User: The target is a 4Fe-4S ferredoxin-type domain-containing protein.

Target sequence: MPRIEVDEKRCKACELCIVACPYEVIELANHFSPLGFHPACMVKPEACTGCMLCAFVCPDVAIEVYK

Starting minibinder: GIETYKNVPVTIEERDEDGNIIRTYDRTIKDLTFDSDGERGEVARREEFRDPDGDIVYAGFYLLSDDTAHLNAFKFDEDKSKYRQIDNDTVTLQ

Computed backbone of the complex, before any changes:
Amino acid sequence: MPRIEVDEKRCKACELCIVACPYEVIELANHFSPLGFHPACMVKPEACTGCMLCAFVCPDVAIEVYK
Amino acid sequence: GIETYKNVPVTIEERDEDGNIIRTYDRTIKDLTFDSDGERGEVARREEFRDPDGDIVYAGFYLLSDDTAHLNAFKFDEDKSKYRQIDNDTVTLQ
């Protein structure tokens, strides 16, 4: 099942991935990362298709997509 | 909207996991189409091409302005079942 992992050490909560995801899989988490941001995370993992749009738009290269 | 850019030149500088450039080559995207509007931002367009060794590269483009886009390029890592970034750049449109 496709999924993403977000590197909290890189994510700066710009929300571009949230906007890019066509299935609303991603939101900001409730916790703070070591950088002091609420990092992006999967909130609807069952809807992820592995399309990579979130990884493509991430300016901090924080998102890895698994097949 | 839909915006199409013709003959977009890209230079790929593939990096390994240590950050070393291991491959540099050029490709031309004949028709690069962005299918987005202002409410969802400029959506990345997925392109696929082969590197000089025949391996598939997955390239995403995110529109920055009328004449520039951001490129993120990935290869699939079979051992880890994940897409690993190999390049990141800004490209000129038109």
């Amino acid at each position: 099942m496709p999924r993403i992992e977000v590197d909290e050490k890189r994510c700066k909560a710009c929300e571009l991935c949230i906007v890019a995801c066509p299935y609303e899989v991603i939101e900001l988490a409730n916790h703070f990362s070591p950088l002091g941001f609420h990092p992006a995370c999967m909130v609807k993992p069952e809807a992820c298709t592995g399309c990579m749009l979130c990884a493509f738009v991430c300016p901090d290269v924080a998102i890895e997509v698994y097949k | 909207g839909i915006e199409t850019y013709k003959n977009v030149p890209v230079t790929i500088e593939e990096r390994d996991e240590d950050g070393n450039i291991i491959r540099t080559y050029d490709r031309t995207i004949k028709d690069l189409t962005f299918d987005s509007d202002g409410e969802r931002g400029e959506v990345a367009r997925r392109e696929e091409f082969r590197d000089p060794d025949g391996d598939i590269v997955y390239a995403g483009f995110y529109l920055l302005s009328d004449d520039t886009a951001h490129l993120n390029a990935f290869k699939f890592d079979e051992d880890k079942s994940k897409y690993r970034q190999i390049d990141n750049d800004t490209v000129t449109l038109q």

Every structure and binding effect discussed here is computed rather than measured. What does A44L+A59M do in the binder?

Expert: Predicted binding is about the same, so the starting design remains the parent, the best design so far and the basis for the next mutant. On binder strand 5, A44 only grazes the target's L53, whereas L44 rests against both L53 and F56. Position 59, on strand 6, has just a glancing contact with the target's F56 as either alanine or methionine. The added hydrophobic contact brings no evident gain in this pair.

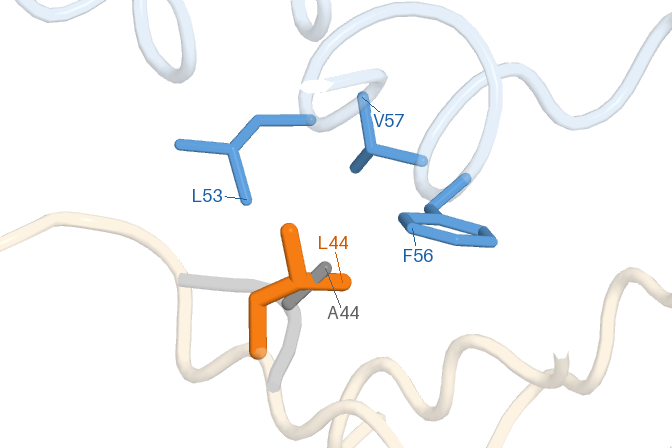
A44L is shown with the old side chain in gray, the new one in orange, and target residues L53, F56 and V57 in blue. Only one of the repeated predictions is pictured each time, with dashes for its possible hydrogen bonds; some don't hold up in repeat predictions, and the text doesn't count them.

User: What happens with F76Q?

Expert: The predicted effect is negative, and F76 stays. Its ring, on binder strand 7, lies against the target's K67, which glutamine hardly reaches. The binder's K82 also loses its packing against the target's E64. An aromatic face probably suits the long hydrocarbon part of lysine better than a flexible, polar side chain does.

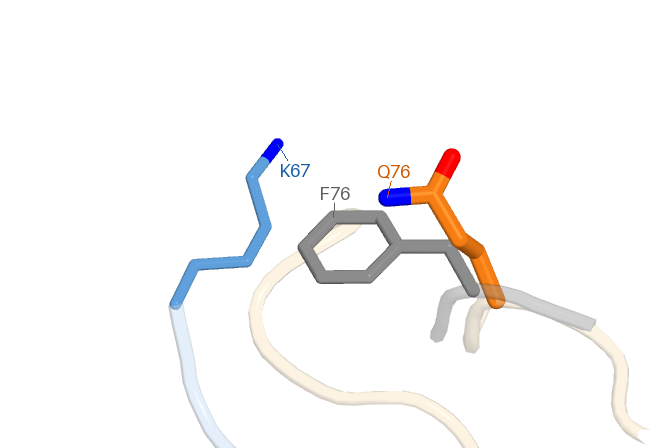
F76Q is shown beside the target's K67.

User: How does R46F+G60W fare?

Expert: Predicted binding is far weaker, and the mutant is dropped. In the parent, R46 on strand 5 leans on the target's F56, while G60 on strand 6 just brushes it. The mutant cannot be placed reliably on the target, so there are no new contacts to interpret. Tryptophan may be too large for the space glycine leaves, but the blame cannot be divided between the two mutations.

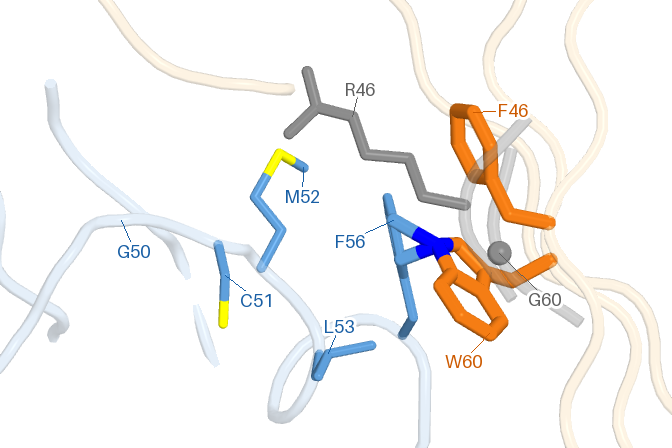
R46F+G60W is shown with target residues G50, C51, M52, L53 and F56.

User: And Q85N?

Expert: Predicted binding is stronger, making this mutant the new parent. Both glutamine and asparagine at this strand 8 position sit against the target's V61, and the binder's N88 now joins in against the same valine. Asparagine keeps the amide but is one methylene shorter, which may let this stretch of the binder settle closer to the target.

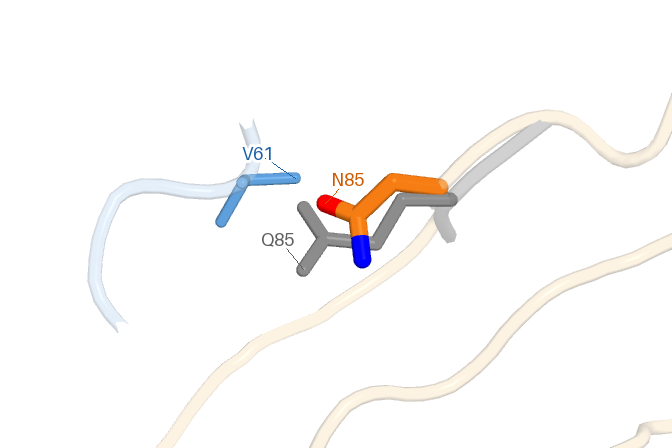
Q85N is shown next to the target's V61.

User: What does Y62R do?

Expert: It has a positive predicted effect and is carried forward with Q85N. On binder strand 6, Y62 lies against the target's L16 and V57. Arginine keeps both contacts and adds a hydrogen bond to the backbone of V57. The likely advantage is that its hydrocarbon stem can still cover these nonpolar helix residues while its guanidinium tip donates to a backbone carbonyl.

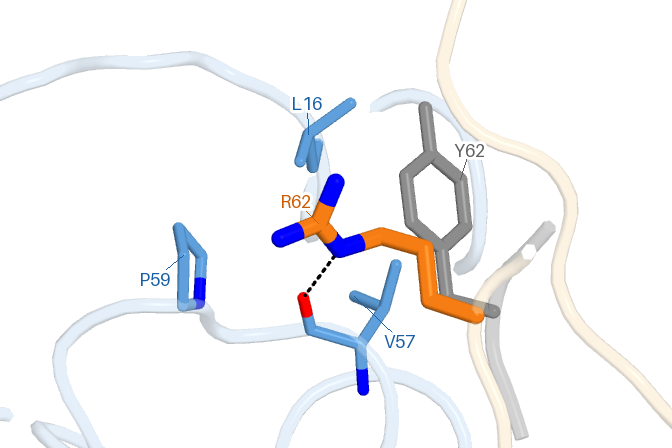
Y62R appears with target residues L16, V57 and P59.

User: What about Y83E?

Expert: This mutation weakens predicted binding and is not kept. Y83, on binder strand 8, contacts the target's M52 and V65 and forms a main-chain hydrogen bond with the V65 backbone. Glutamate preserves that bond and the M52 contact but gives up the packing against V65. The broad tyrosine ring presumably covers this hydrophobic patch better than a smaller, charged side chain.

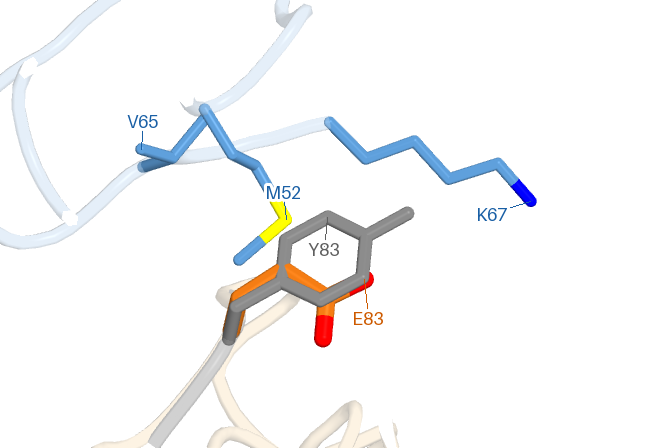
Y83E is shown with the target's M52, V65 and K67.

User: How does R46Y compare with the parent?

Expert: Predicted binding is essentially unchanged, so R46 is retained. Tyrosine rests against the target's F56 as arginine does, and the binder's A44 picks up a contact with the target's V57 without evident benefit. This suggests that position 46 needs no positive charge and can accommodate an aromatic ring.

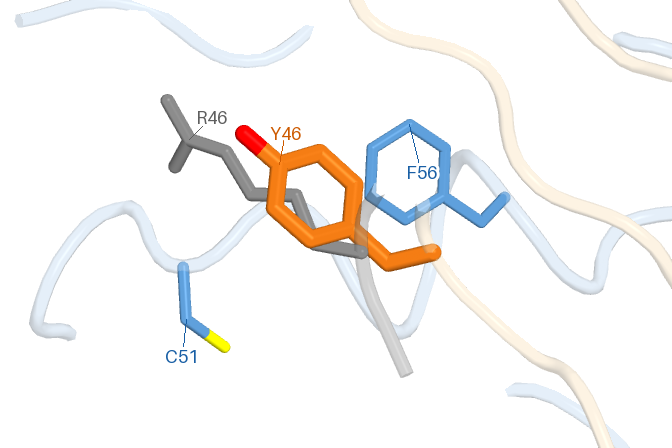
R46Y is drawn near the target's C51 and F56.

User: What is the effect of H70Y+N72D?

Expert: The predicted effect is negative, and neither mutation is kept. Both lie on binder strand 7. H70 skims the target's C58 and P59, and tyrosine stays similarly marginal while also brushing V61. In the parent, N72 sits against the target's F56 and hydrogen-bonds to the backbone of A55, F56 and C58. Aspartate keeps only faint contacts there, and the binder's N88 loses its packing against the target's V61. The missing hydrogen bonds are a plausible cause, though this pair alone cannot establish that.

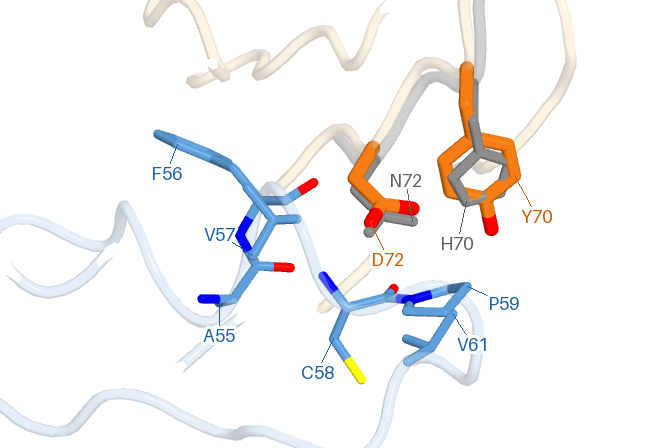
H70Y+N72D is shown with target residues A55, F56, V57, C58, P59 and V61.

User: What comes of S36L+A44L?

Expert: Predicted binding is stronger, and both mutations join the parent. Position 36, in a binder loop, has no consistent contact with the target before or after. A44 has none in this parent either, but L44 reaches the target's F56. Meanwhile, the target's L16 gains the binder's E42 as a partner and loses R62.

Leucine against an aromatic ring is an appealing explanation, yet A44L gives no gain when paired with A59M in the starting design. The partner mutation and the parent both differ here, so the credit belongs to the pair.

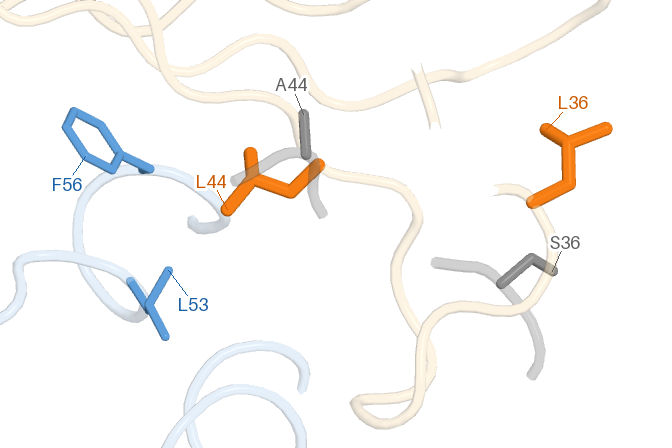
S36L+A44L is shown with the target's L53 and F56.

User: What does N72D do by itself?

Expert: On its own it makes predicted binding weaker, so N72 stays. The hydrogen bonds to the target backbone at A55, F56 and C58 disappear, along with the close fit against F56, leaving only light contact with those residues and V61. The binder's R62 also loses its hydrogen bond to the target's V57.

Aspartate has nearly the shape of asparagine, but its side chain cannot donate hydrogen bonds. The end of this target helix probably presents carbonyl oxygens, which would welcome an amide NH₂ and repel a carboxylate.

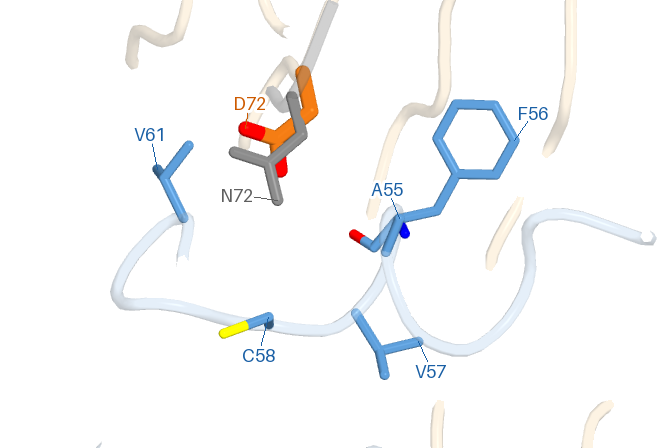
N72D appears among target residues A55, F56, V57, C58 and V61.

User: And N88S?

Expert: The predicted effect is neutral, and the parent stands. N88, on binder strand 8, lies against the target's V61, while the shorter serine only grazes it. That contact therefore seems dispensable, which cautions against treating it as the whole explanation for the gain from Q85N.

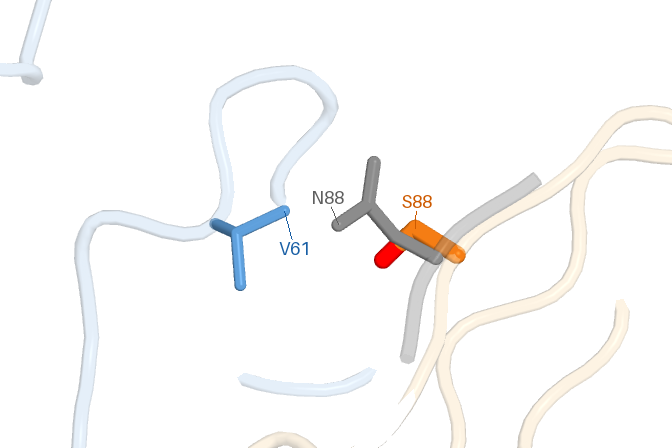
N88S is shown beside the target's V61.

User: How does N72Y+R84H turn out?

Expert: The predicted effect is strongly negative, so the pair is discarded. In the parent, N72 bonds to the target backbone at A55, F56 and C58, whereas R84 on strand 8 scarcely meets the target's E64. No trustworthy bound arrangement emerges for the mutant. A bulky ring in place of the compact amide could well disrupt the site, although a contribution from R84H cannot be excluded.

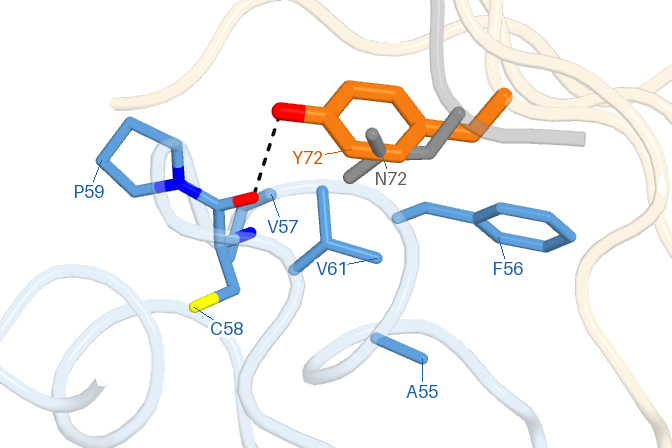
N72Y is drawn with target residues A55, F56, V57, C58, P59 and V61.

User: What happens with R62P?

Expert: Predicted binding is weaker, and arginine is kept. Proline still contacts the target's V57 but cannot donate the hydrogen bond to its backbone. Other contacts shift as well: the binder's E42 and L44 lose their packing against the target's L16 and F56, respectively, and the binder's N72 loses its bond to the target's A55. The binder's V43 newly meets the target's L53 and F56. Proline fits poorly in most strands, so a local distortion may account for these wider changes.

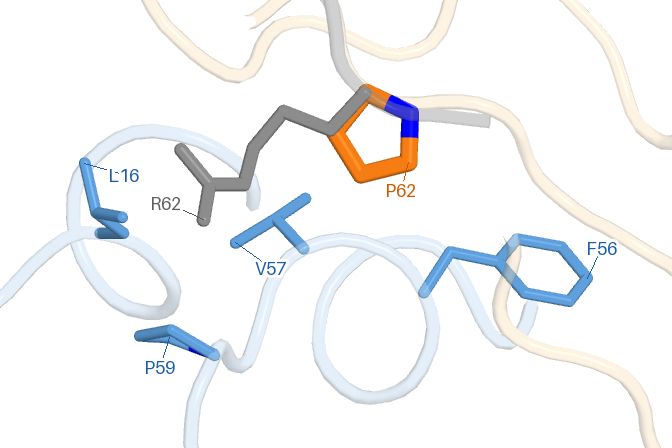
R62P is shown with the target's L16, F56, V57 and P59.

User: What about E42D+Y58N?

Expert: Together they have a negative predicted effect, leaving the parent as it is. E42, in a binder loop, rests against the target's L16, which the shorter aspartate hardly reaches. On strand 6, position 58 contacts the target's F56 as either tyrosine or asparagine, although asparagine offers less surface. Lost reach, the lost ring or both could be responsible.

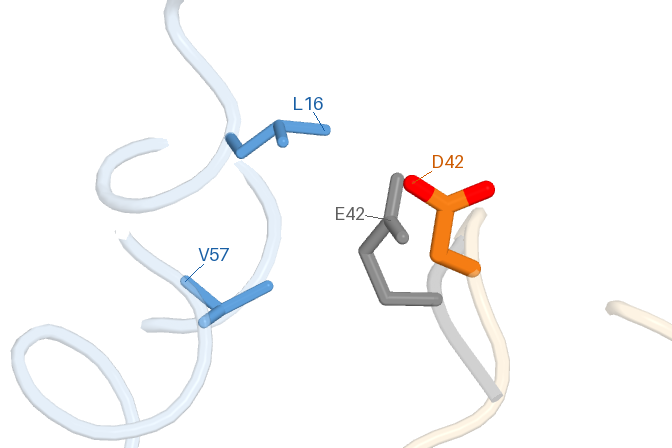
E42D is shown near the target's L16 and V57.

User: What does S81E change?

Expert: Predicted binding stays much the same, and the mutation is not adopted. With either serine or glutamate, this strand 8 position forms a hydrogen bond to the target's K67. Both partners use main-chain atoms, which probably explains why this side-chain swap matters little.

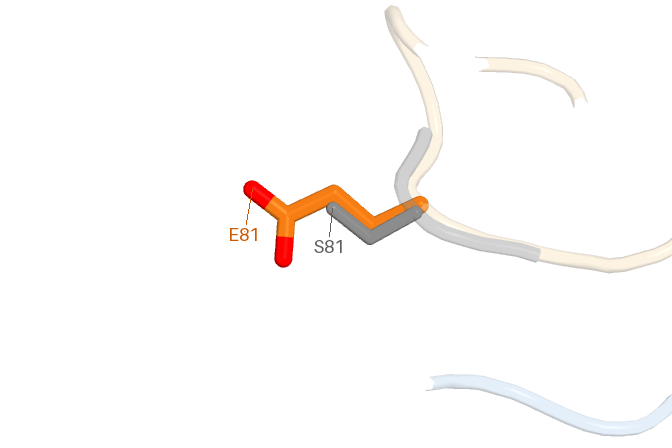
S81E is shown with no target residue close enough to be drawn.

User: How does R40N+Y83N fare?

Expert: Predicted binding is weaker, so neither is carried forward. R40 extends from a binder loop to lie against the target's A20 and P22, while asparagine merely brushes V19 and A20. At binder position 83, asparagine keeps the contact with the target's M52 and the backbone bond to V65 but loses the packing against V65, just as glutamate does. That fits a preference for a large ring there, though R40N may share the cost.

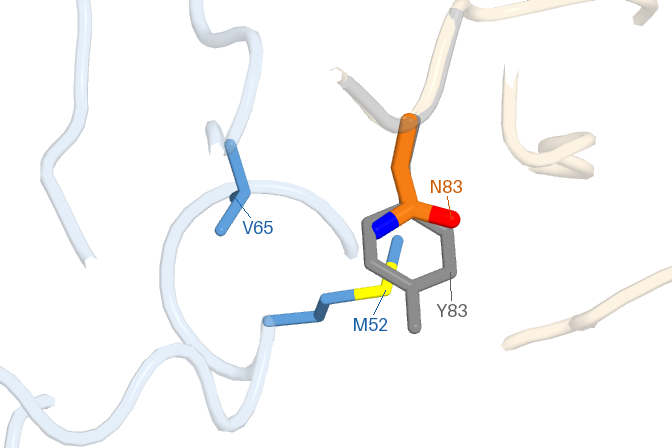
Y83N is shown with the target's M52 and V65.

User: Which design is best overall?

Expert: It is the one carrying S36L+A44L+Y62R+Q85N. Its predicted binding is far stronger than that of the starting design, and its interface is modelled with confidence.

Final sequence: GIETYKNVPVTIEERDEDGNIIRTYDRTIKDLTFDLDGERGEVLRREEFRDPDGDIVYAGFRLLSDDTAHLNAFKFDEDKSKYRNIDNDTVTLQ

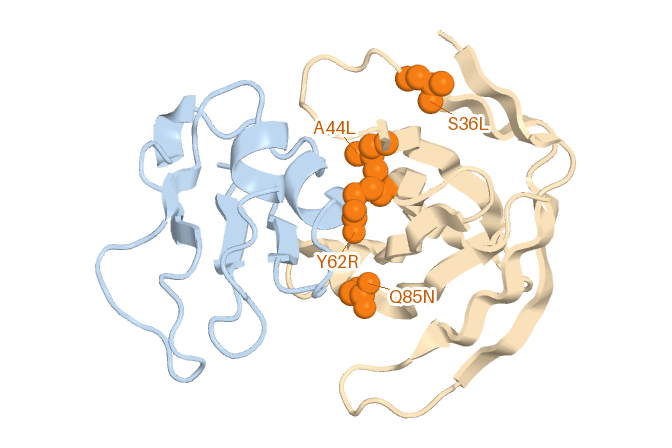
The whole final complex is shown with the target in pale blue, the binder in pale orange, and the side chains that differ from the start as orange spheres.

User: What does this target want from a binder?

Expert: The predictions favor nonpolar cover around the target's F56, combined with hydrogen-bond donors for the nearby backbone. Binder residues L44, R46, Y58 and F74 surround that ring, and position 46 accepts tyrosine as well as arginine. The preferred donors are a compact asparagine at binder position 72, for the target's A55, F56 and C58, and a long arginine at 62, for V57.

Along binder strand 8, the main chain at 81 and 83 pairs with the target's K67 and V65, while K82 forms a salt bridge with the target's E64. Aromatic side chains are favored at binder position 76, against the target's K67, and at 83, against M52 and V65. Asparagine outperforms glutamine at 85, beside the target's V61. The long binder loop residues R40 and E42 reach the target's A20, P22 and L16, though their individual value is unresolved. Binder positions 81 and 88 tolerate the substitutions tried.

The predictions argue against aspartate at binder position 72, proline at 62, and trading the rings at 76 or 83 for smaller polar side chains. The largest predicted losses come from pairs that include a bulky aromatic at 60 or 72, so small residues look safer at those positions next to the target's F56.